# Designing a minibinder against a cobalt-zinc-cadmium efflux protein

The target is an outer membrane protein, possibly a single domain of it, from a betaproteobacterial cobalt-zinc-cadmium efflux system. The site is a mostly helical surface mixing aromatic, aliphatic and polar side chains, which a 64-residue binder meets with its first and third helices. All structures here are predicted, and every outcome comes from comparing modelled interfaces, with nothing measured.

Target: MNKALDEQIATDLWLKTELVQAYEALSAVQNEIGVLRNEILPAARSAFEVTNKGYELGRFSFLEVLDAQRTLFQNQILHVRALANYQRLINEIERLIGRPLNRVLNQRTTNSSVVKDYEE

Starting binder: NPVVEALESIKEAFEEAGREDAAEKVEGFIEEIDDLSDDELAEKLAQIGLALARMLAELEEEED

Predicted starting complex, target first:
């Protein structure tokens, strides 16, 4: 009797802890993706375009083109990895709650969907 | 070659993401820049940049 209640309490605490950690990681990755998409990649792409145009006009060396392109590629690597991390975290949360998250990121179902099956 | 190194890292990132189709396209880009002059490479890099931007947009669309 008391052992079954203790086991339920421990399971509930473990699950809540895992979900909080996964949600915090998901939120951080979402922010990173947004910064990359809206700020870092546009700036890096613009810098490459300016540098490449300057090379065509004889104002920049080819090394400057390569440096600008390398910077753009490096940020694209980060973007691909962040998108992969995002998907991995979604899969982890789905595993923990036993159901899909296909509507959670629609902002209408965020916190409710994450914790609603807590009692199972 | 710093451009090839960067493209190989992008290919590797797509492989880690489970996107073998995208990784194969990046390998194709690496082959396309082999033995190019500086002028040819600058032009090719602009083309590759547009293709990569499209590939990233497709990957984000799958995220919803």
């Amino acid at each position: 009797m008391n052992k079954a209640l203790d086991e339920q309490i421990a399971t509930d605490l473990w699950l809540k802890t895992e979900l909080v950690q996964a949600y915090e990681a998901l939120s951080a990755v979402q922010n990173e993706i947004g910064v990359l998409r809206n700020e870092i990649l546009p700036a890096a792409r613009s810098a490459f375009e300016v540098t490449n145009k300057g090379y065509e006009l004889g104002r920049f060396s080819f090394l400057e083109v390569l440096d600008a392109q390398r910077t753009l590629f490096q940020n694209q690597i980060l973007h691909v990895r962040a998108l992969a991390n995002y998907q991995r975290l979604i899969n982890e949360i789905e595993r923990l709650i036993g159901r899909p998250l296909n509507r959670v990121l629609n902002q209408r179902t965020t916190n409710s969907s994450v914790v609603k099956d807590y009692e199972e | 070659n710093p451009v090839v190194e960067a493209l190989e890292s992008i290919k590797e990132a797509f492989e880690e993401a489970g996107r073998e189709d995208a990784a194969e396209k990046v390998e194709g880009f690496i082959e396309e820049i082999d033995d190019l002059s500086d002028d040819e490479l600058a032009e090719k890099l602009a083309q590759i940049g547009l293709a990569l931007a499209r590939m990233l947009a497709e990957l984000e669309e799958e995220e919803d």

Each variant alters binder residues in the parent sequence, the best design up to that point.

## Phe14→Ile/Leu41→Phe

Phe14→Ile/Leu41→Phe scores below the starting sequence and is dropped. Originally, Phe14 in helix 1 rests against target Val80, and Leu41 in helix 3 against target Phe62. The variant cannot be placed reliably on the target, so its contacts offer no explanation.

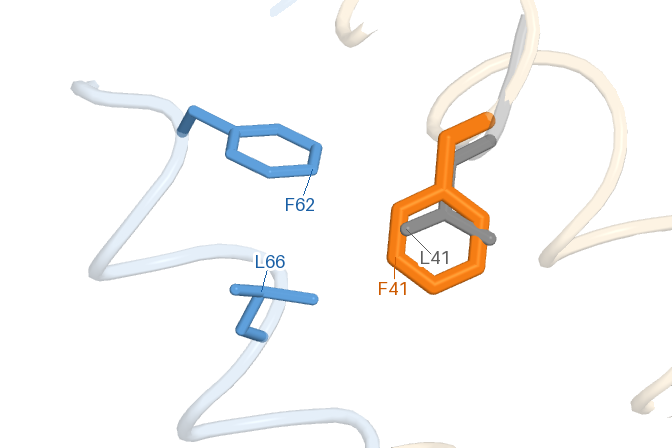
Leu41→Phe near target Phe62 and Leu66, with the old side chain gray, the new one orange and target residues blue. Here and below, any dashes link polar atoms that lie close in one sampled model; some don't hold up in repeat predictions, and the text doesn't count them.

## Leu59→Phe

Leu59→Phe is predicted to stabilize the complex and joins the parent sequence. Both side chains, late in helix 3, meet target Leu83, and the ring may cover it better. The gain comes although binder Glu60 loses its hydrogen bond to target His79 and binder Glu63 leaves Leu83.

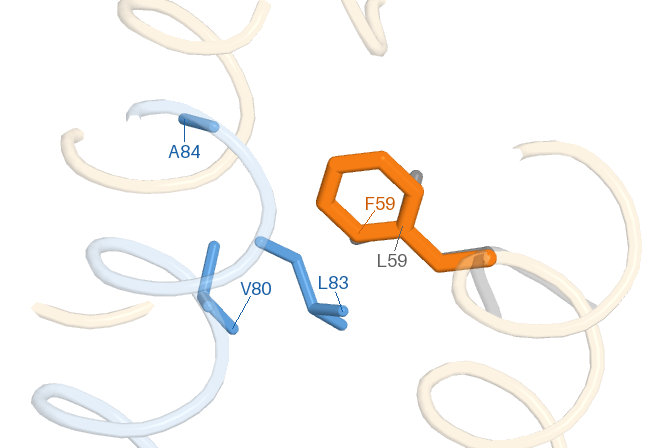
Leu59→Phe beside target Val80, Leu83 and Ala84.

## Ala17→Val/Asp39→Lys

Ala17→Val/Asp39→Lys is computed to be strongly unfavorable and is discarded. In the parent, Ala17 sits against target Ala84, while Asp39, early in helix 3, hydrogen-bonds to target Tyr55. No trustworthy arrangement emerges for the variant, so either the added bulk or the reversed charge could be responsible.

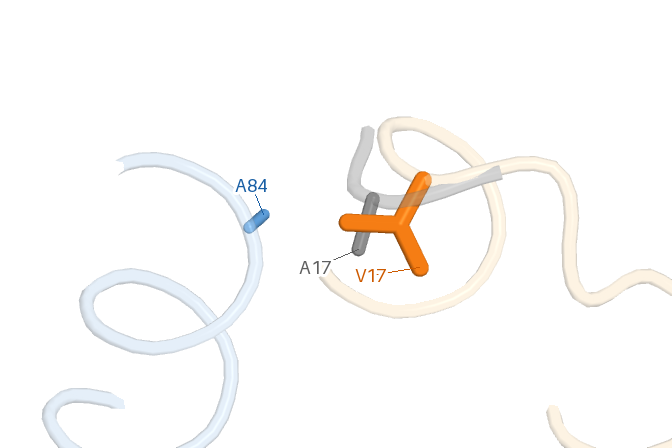
Ala17→Val beside target Ala84.

## Gly49→Ser/Ala53→Val

Gly49→Ser/Ala53→Val scores level with the parent, which stays. Midway along helix 3, Ser49 trades glycine's backbone hydrogen bond to target Arg45 for contact with target Phe48. Val53 leans on Arg45, which alanine only grazed, without net benefit.

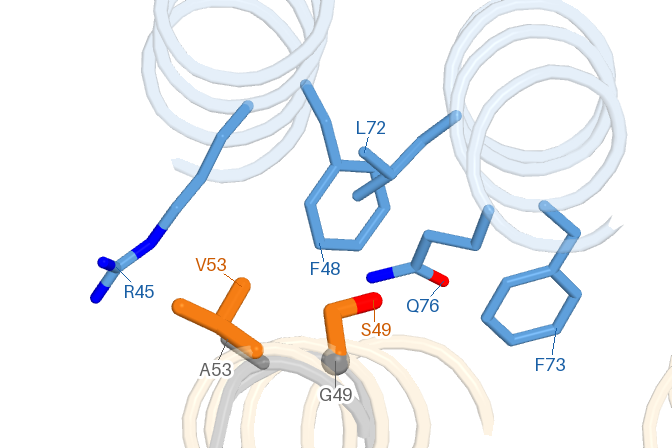
Gly49→Ser/Ala53→Val among target Arg45, Phe48, Leu72, Phe73 and Gln76.

## Asp39→Leu/Glu61→Gly

Asp39→Leu/Glu61→Gly underperforms badly in silico and is set aside. Leucine cannot supply aspartate's hydrogen bond and only brushes target Tyr55. Position 61 has no consistent target contact either way, though glycine could weaken helix 3. Asp39 is a plausible culprit, having also been replaced in the earlier large loss.

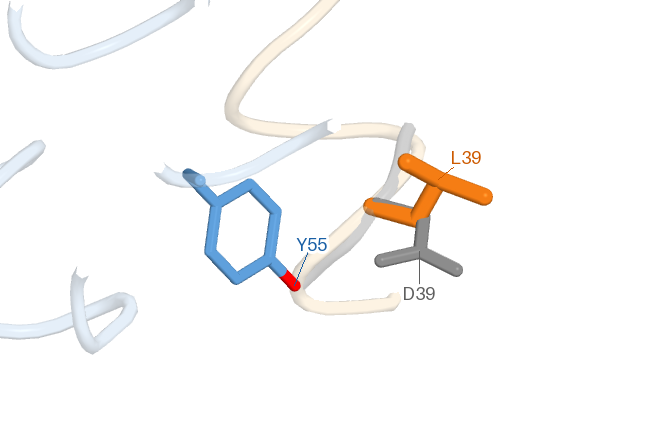
Asp39→Leu beside target Tyr55.

## Val3→Leu/Asp38→Pro

Val3→Leu/Asp38→Pro is predicted to destabilize the complex and is not kept. Val3, at the start of helix 1, skims target Leu66 and Phe73. Leucine engages both, plus Gln69, and binder Pro2 reaches target Arg70. Position 38 retains target Phe62. These added contacts leave the loss unexplained.

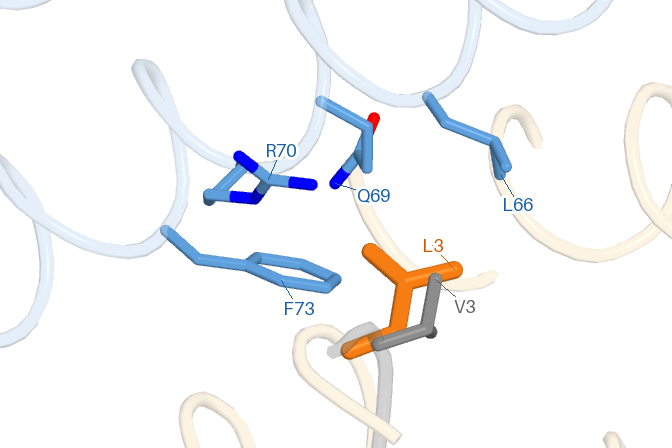
Val3→Leu among target Leu66, Gln69, Arg70 and Phe73.

## Glu60→Trp

Glu60→Trp scores far below the parent and is dropped. Near the end of helix 3, glutamate forms a salt bridge with target Arg37 and lies against Leu83 and Leu105. Tryptophan keeps Leu83 and reaches Ile33 but gives up Arg37 and Leu105. The bulky ring may fit poorly, despite new contacts from binder Val3 and Asp64.

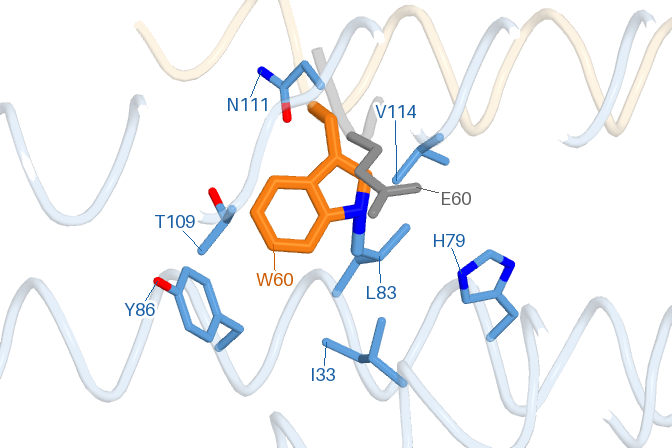
Glu60→Trp with target residues including Ile33, His79, Leu83 and Tyr86.

## Ala42→Ser/Glu63→Leu

Ala42→Ser/Glu63→Leu outperforms the parent in silico, and both changes are carried forward. Ser42 stays against target Tyr55 and leaves Phe62, adding side-chain and backbone hydrogen bonds to target Asn52. At the far end of helix 3, Leu63 keeps glutamate's contacts with target Tyr86 and Gln87 and adds the nonpolar Leu83. Either change could account for the gain.

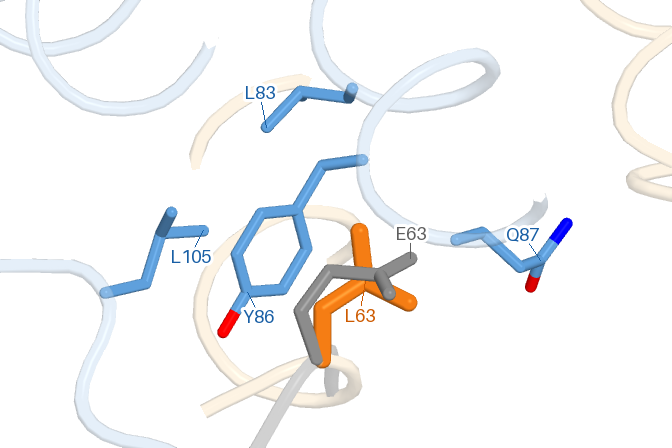
Glu63→Leu among target Leu83, Tyr86, Gln87 and Leu105.

## Ala6→Asp/Gly49→Asn

Ala6→Asp/Gly49→Asn is computed to be favorable and becomes the parent sequence. In helix 1, Asp6 retains target Phe73 and adds a salt bridge to Arg70. Where glycine only skimmed the surface, Asn49 hydrogen-bonds to target Gln69 and rests against Leu72. Binder Ala46 loses target Phe48. Both new side chains find polar partners, but their contributions cannot be separated.

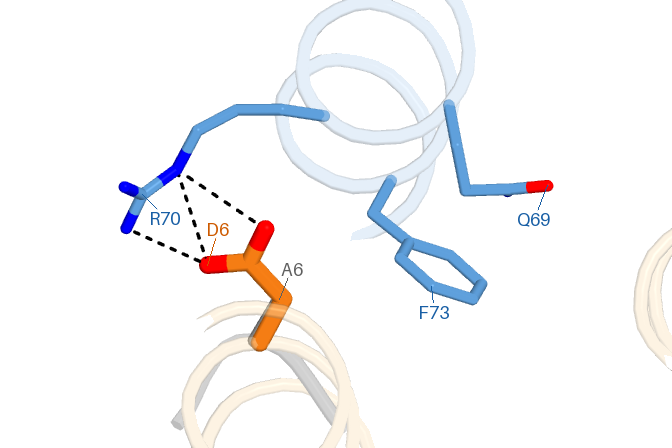
Ala6→Asp near target Gln69, Arg70 and Phe73.

## Asp6→Gly/Phe59→Tyr

Asp6→Gly/Phe59→Tyr is computed to be neutral, so the parent stands. Glycine forfeits the salt bridge to target Arg70, and binder Leu45 and Ile48 lose target Phe73. Tyr59 keeps target Leu83 and adds a hydrogen bond to the backbone of Ala84. Gains and losses may cancel.

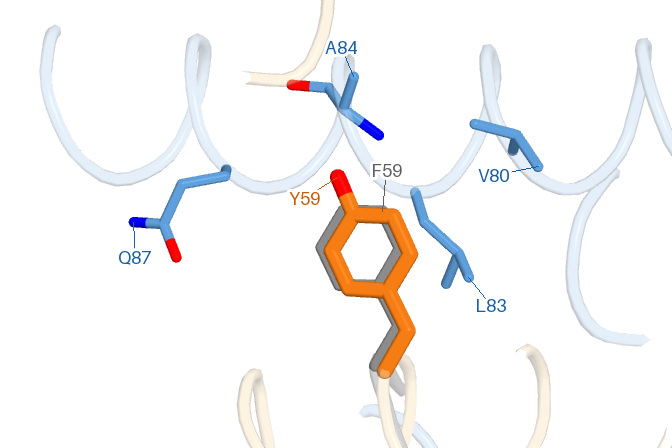
Phe59→Tyr among target Val80, Leu83, Ala84 and Gln87.

## Glu60→Ile

Glu60→Ile scores about the same as the parent and is not adopted. Isoleucine loses the salt bridge yet still lies against target Arg37, Leu83 and Leu105. This suggests that tryptophan's problem was size or shape more than the missing charge.

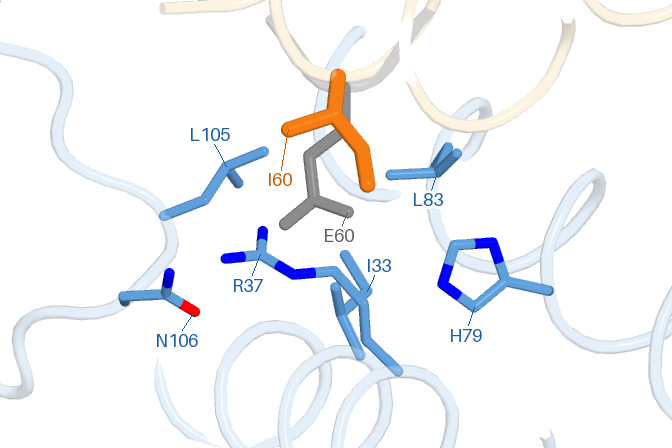
Glu60→Ile with target residues including Arg37, Leu83 and Leu105.

## Leu7→Phe/Ala53→Lys

Leu7→Phe/Ala53→Lys performs like the parent in silico and is left behind. Phe7 meets target Phe73 as leucine did, while binder Ile10 shifts from Phe73 to target Gln76. Lys53 reaches target Arg45, but their like charges allow no salt bridge.

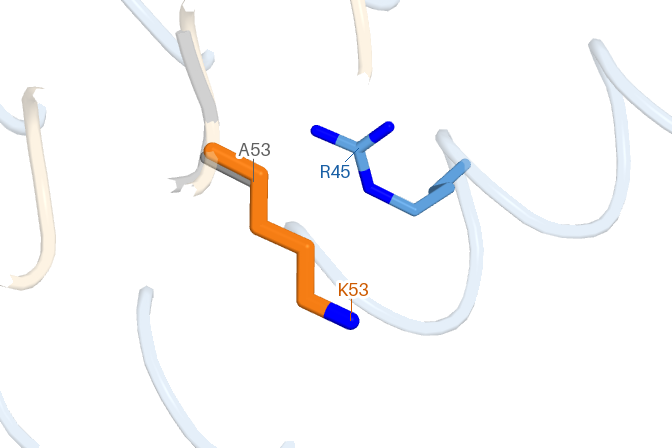
Ala53→Lys beside target Arg45.

## Ala53→Arg

Ala53→Arg leaves predicted stability essentially unchanged, and alanine stays. Arginine lies along target Arg45, where the added contact may be offset by repulsion between the positive charges.

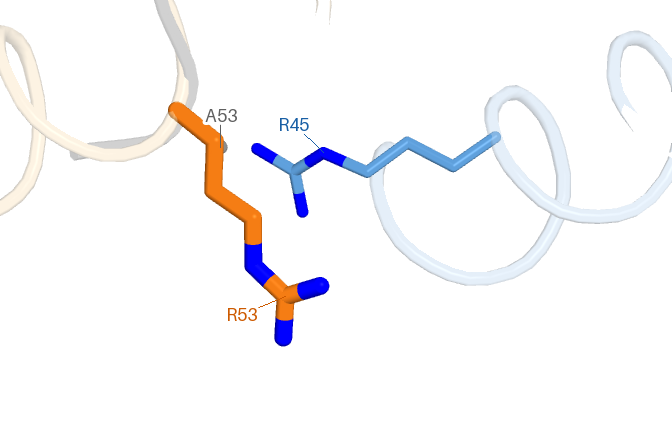
Ala53→Arg beside target Arg45.

## Phe14→Tyr/Phe59→Ala

Phe14→Tyr/Phe59→Ala scores on a par with the parent and is not retained. Tyr14 preserves the contact with target Val80. Ala59 scarcely reaches target Leu83, while the backbone of binder Leu63 gains a hydrogen bond to target Arg103. Despite its earlier benefit, the ring at 59 appears dispensable in this setting.

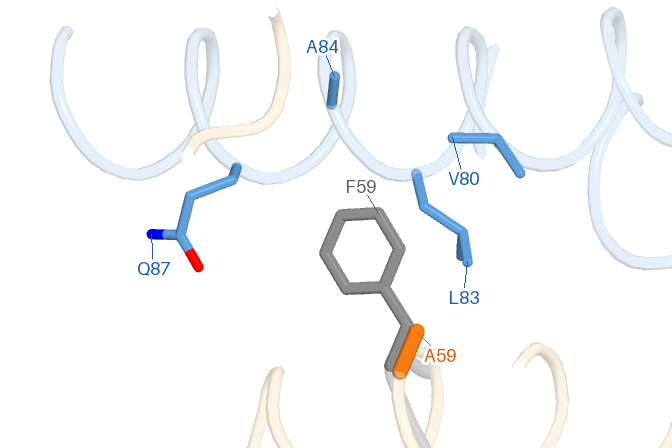
Phe59→Ala among target Val80, Leu83, Ala84 and Gln87.

## Ser9→Glu/Leu52→Ile

Ser9→Glu/Leu52→Ile is computed to make little difference, so neither change is kept. In helix 1, Glu9 holds serine's contact with target Ile77 and adds a salt bridge to Arg81. In helix 3, Ile52 keeps target Gln76 but loses Phe73, possibly offsetting the new charge pair.

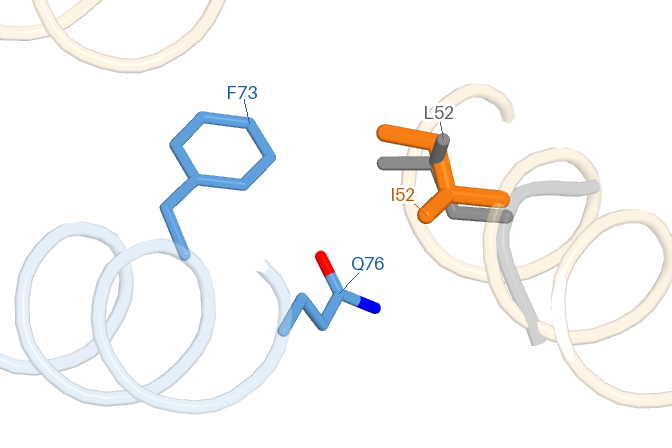
Leu52→Ile beside target Phe73 and Gln76.

## Asp6→Leu/Asp38→Pro

Asp6→Leu/Asp38→Pro matches the parent in silico without replacing it. Leu6 lies against target Arg70 and Phe73, so nonpolar contact may stand in for the salt bridge. Pro38 meets target Phe62 as aspartate did.

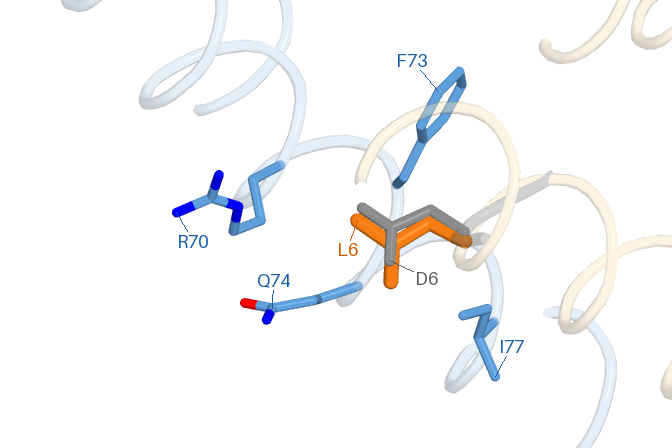
Asp6→Leu among target Arg70, Phe73, Gln74 and Ile77.

## Asp38→Pro

Alone, Asp38→Pro is computed to be neutral and is not adopted. Contact with target Phe62 persists, and proline is generally tolerated at the start of a helix. This points to Val3→Leu as the earlier liability, although the parent has since changed.

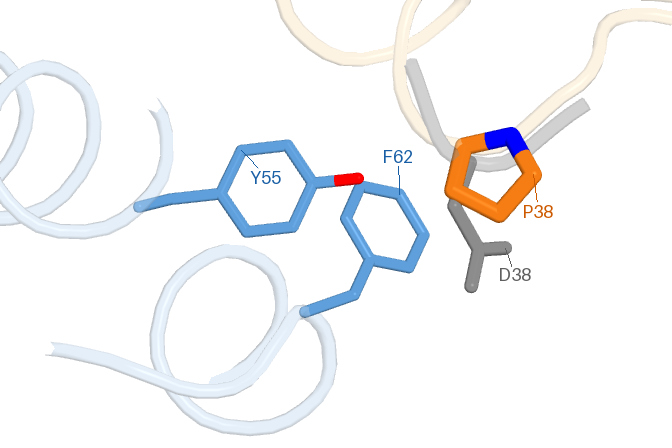
Asp38→Pro near target Tyr55 and Phe62.

## Asp6→Val/Ile10→Leu

Asp6→Val/Ile10→Leu scores alongside the parent, which remains. Val6 gives up the salt bridge but contacts target Arg70, Phe73 and Gln74. Leu10 keeps target Ile77 and exchanges Phe73 for Gln76. Again, the charge at position 6 appears replaceable.

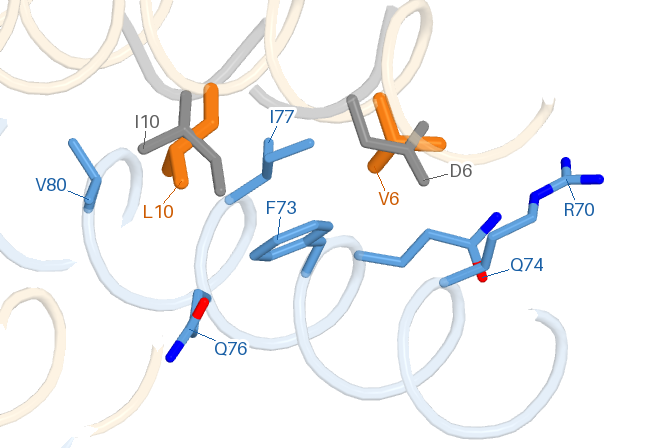
Asp6→Val/Ile10→Leu with target residues including Arg70, Phe73, Gln76 and Ile77.

## Ala17→Val/Asn49→Thr

Ala17→Val/Asn49→Thr is predicted to destabilize the complex and is discarded. Val17 keeps target Ala84 but lacks alanine's backbone hydrogen bond to Gln87, a bond that several neutral variants also lose. Thr49 retains target Gln69 and Leu72 and adds Arg45 and Phe48. The contacts do not explain the loss, though both new side chains are β-branched, which helices tend to disfavor.

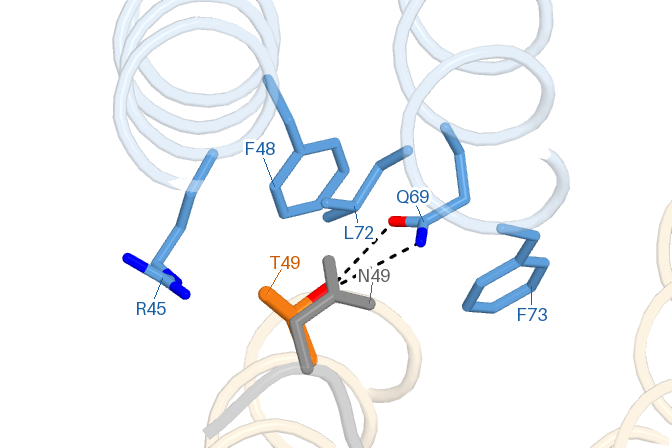
Asn49→Thr among target Arg45, Phe48, Gln69, Leu72 and Phe73.

## The resulting design

The best design carries Ala6→Asp/Ala42→Ser/Gly49→Asn/Leu59→Phe/Glu63→Leu. It scores far above the starting sequence, and its interface is predicted with confidence.

Final binder: NPVVEDLESIKEAFEEAGREDAAEKVEGFIEEIDDLSDDELSEKLAQINLALARMLAEFEEELD

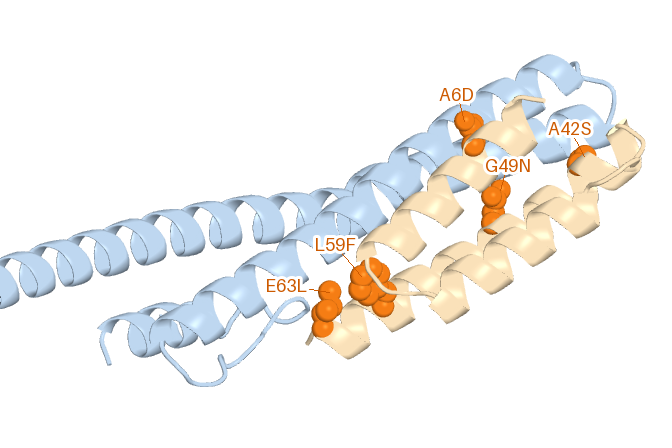
The whole final complex, with the target pale blue, the binder pale orange and side chains that differ from the start as orange spheres.

## What this target wants from a binder

The predictions favor nonpolar side chains along the target's hydrophobic stripe. Binder Leu7, Ile10, Leu45, Ile48 and Leu52 surround target Phe73, while Ala13, Phe14 and Leu56 cover target Val80. Binder Phe59 and Leu63 meet target Leu83, although the ring is not indispensable, and binder Leu41 lies against target Phe62.

Along helix 3, the models favor compact hydrogen-bonding residues: Asp39 for target Tyr55, Ser42 for target Asn52 and Asn49 for target Gln69. Each is supported only by paired changes. The salt bridges from binder positions 6 and 60 appear optional, since aliphatic residues that keep the same neighbors score similarly. Position 38 accepts proline, and enlarging position 53 brings no computed gain.

The clearest thing to avoid is tryptophan at binder position 60. Less certainly, the predictions argue against replacing Asp39, placing valine at 17 or leucine at 3, and combining Phe14→Ile with Leu41→Phe.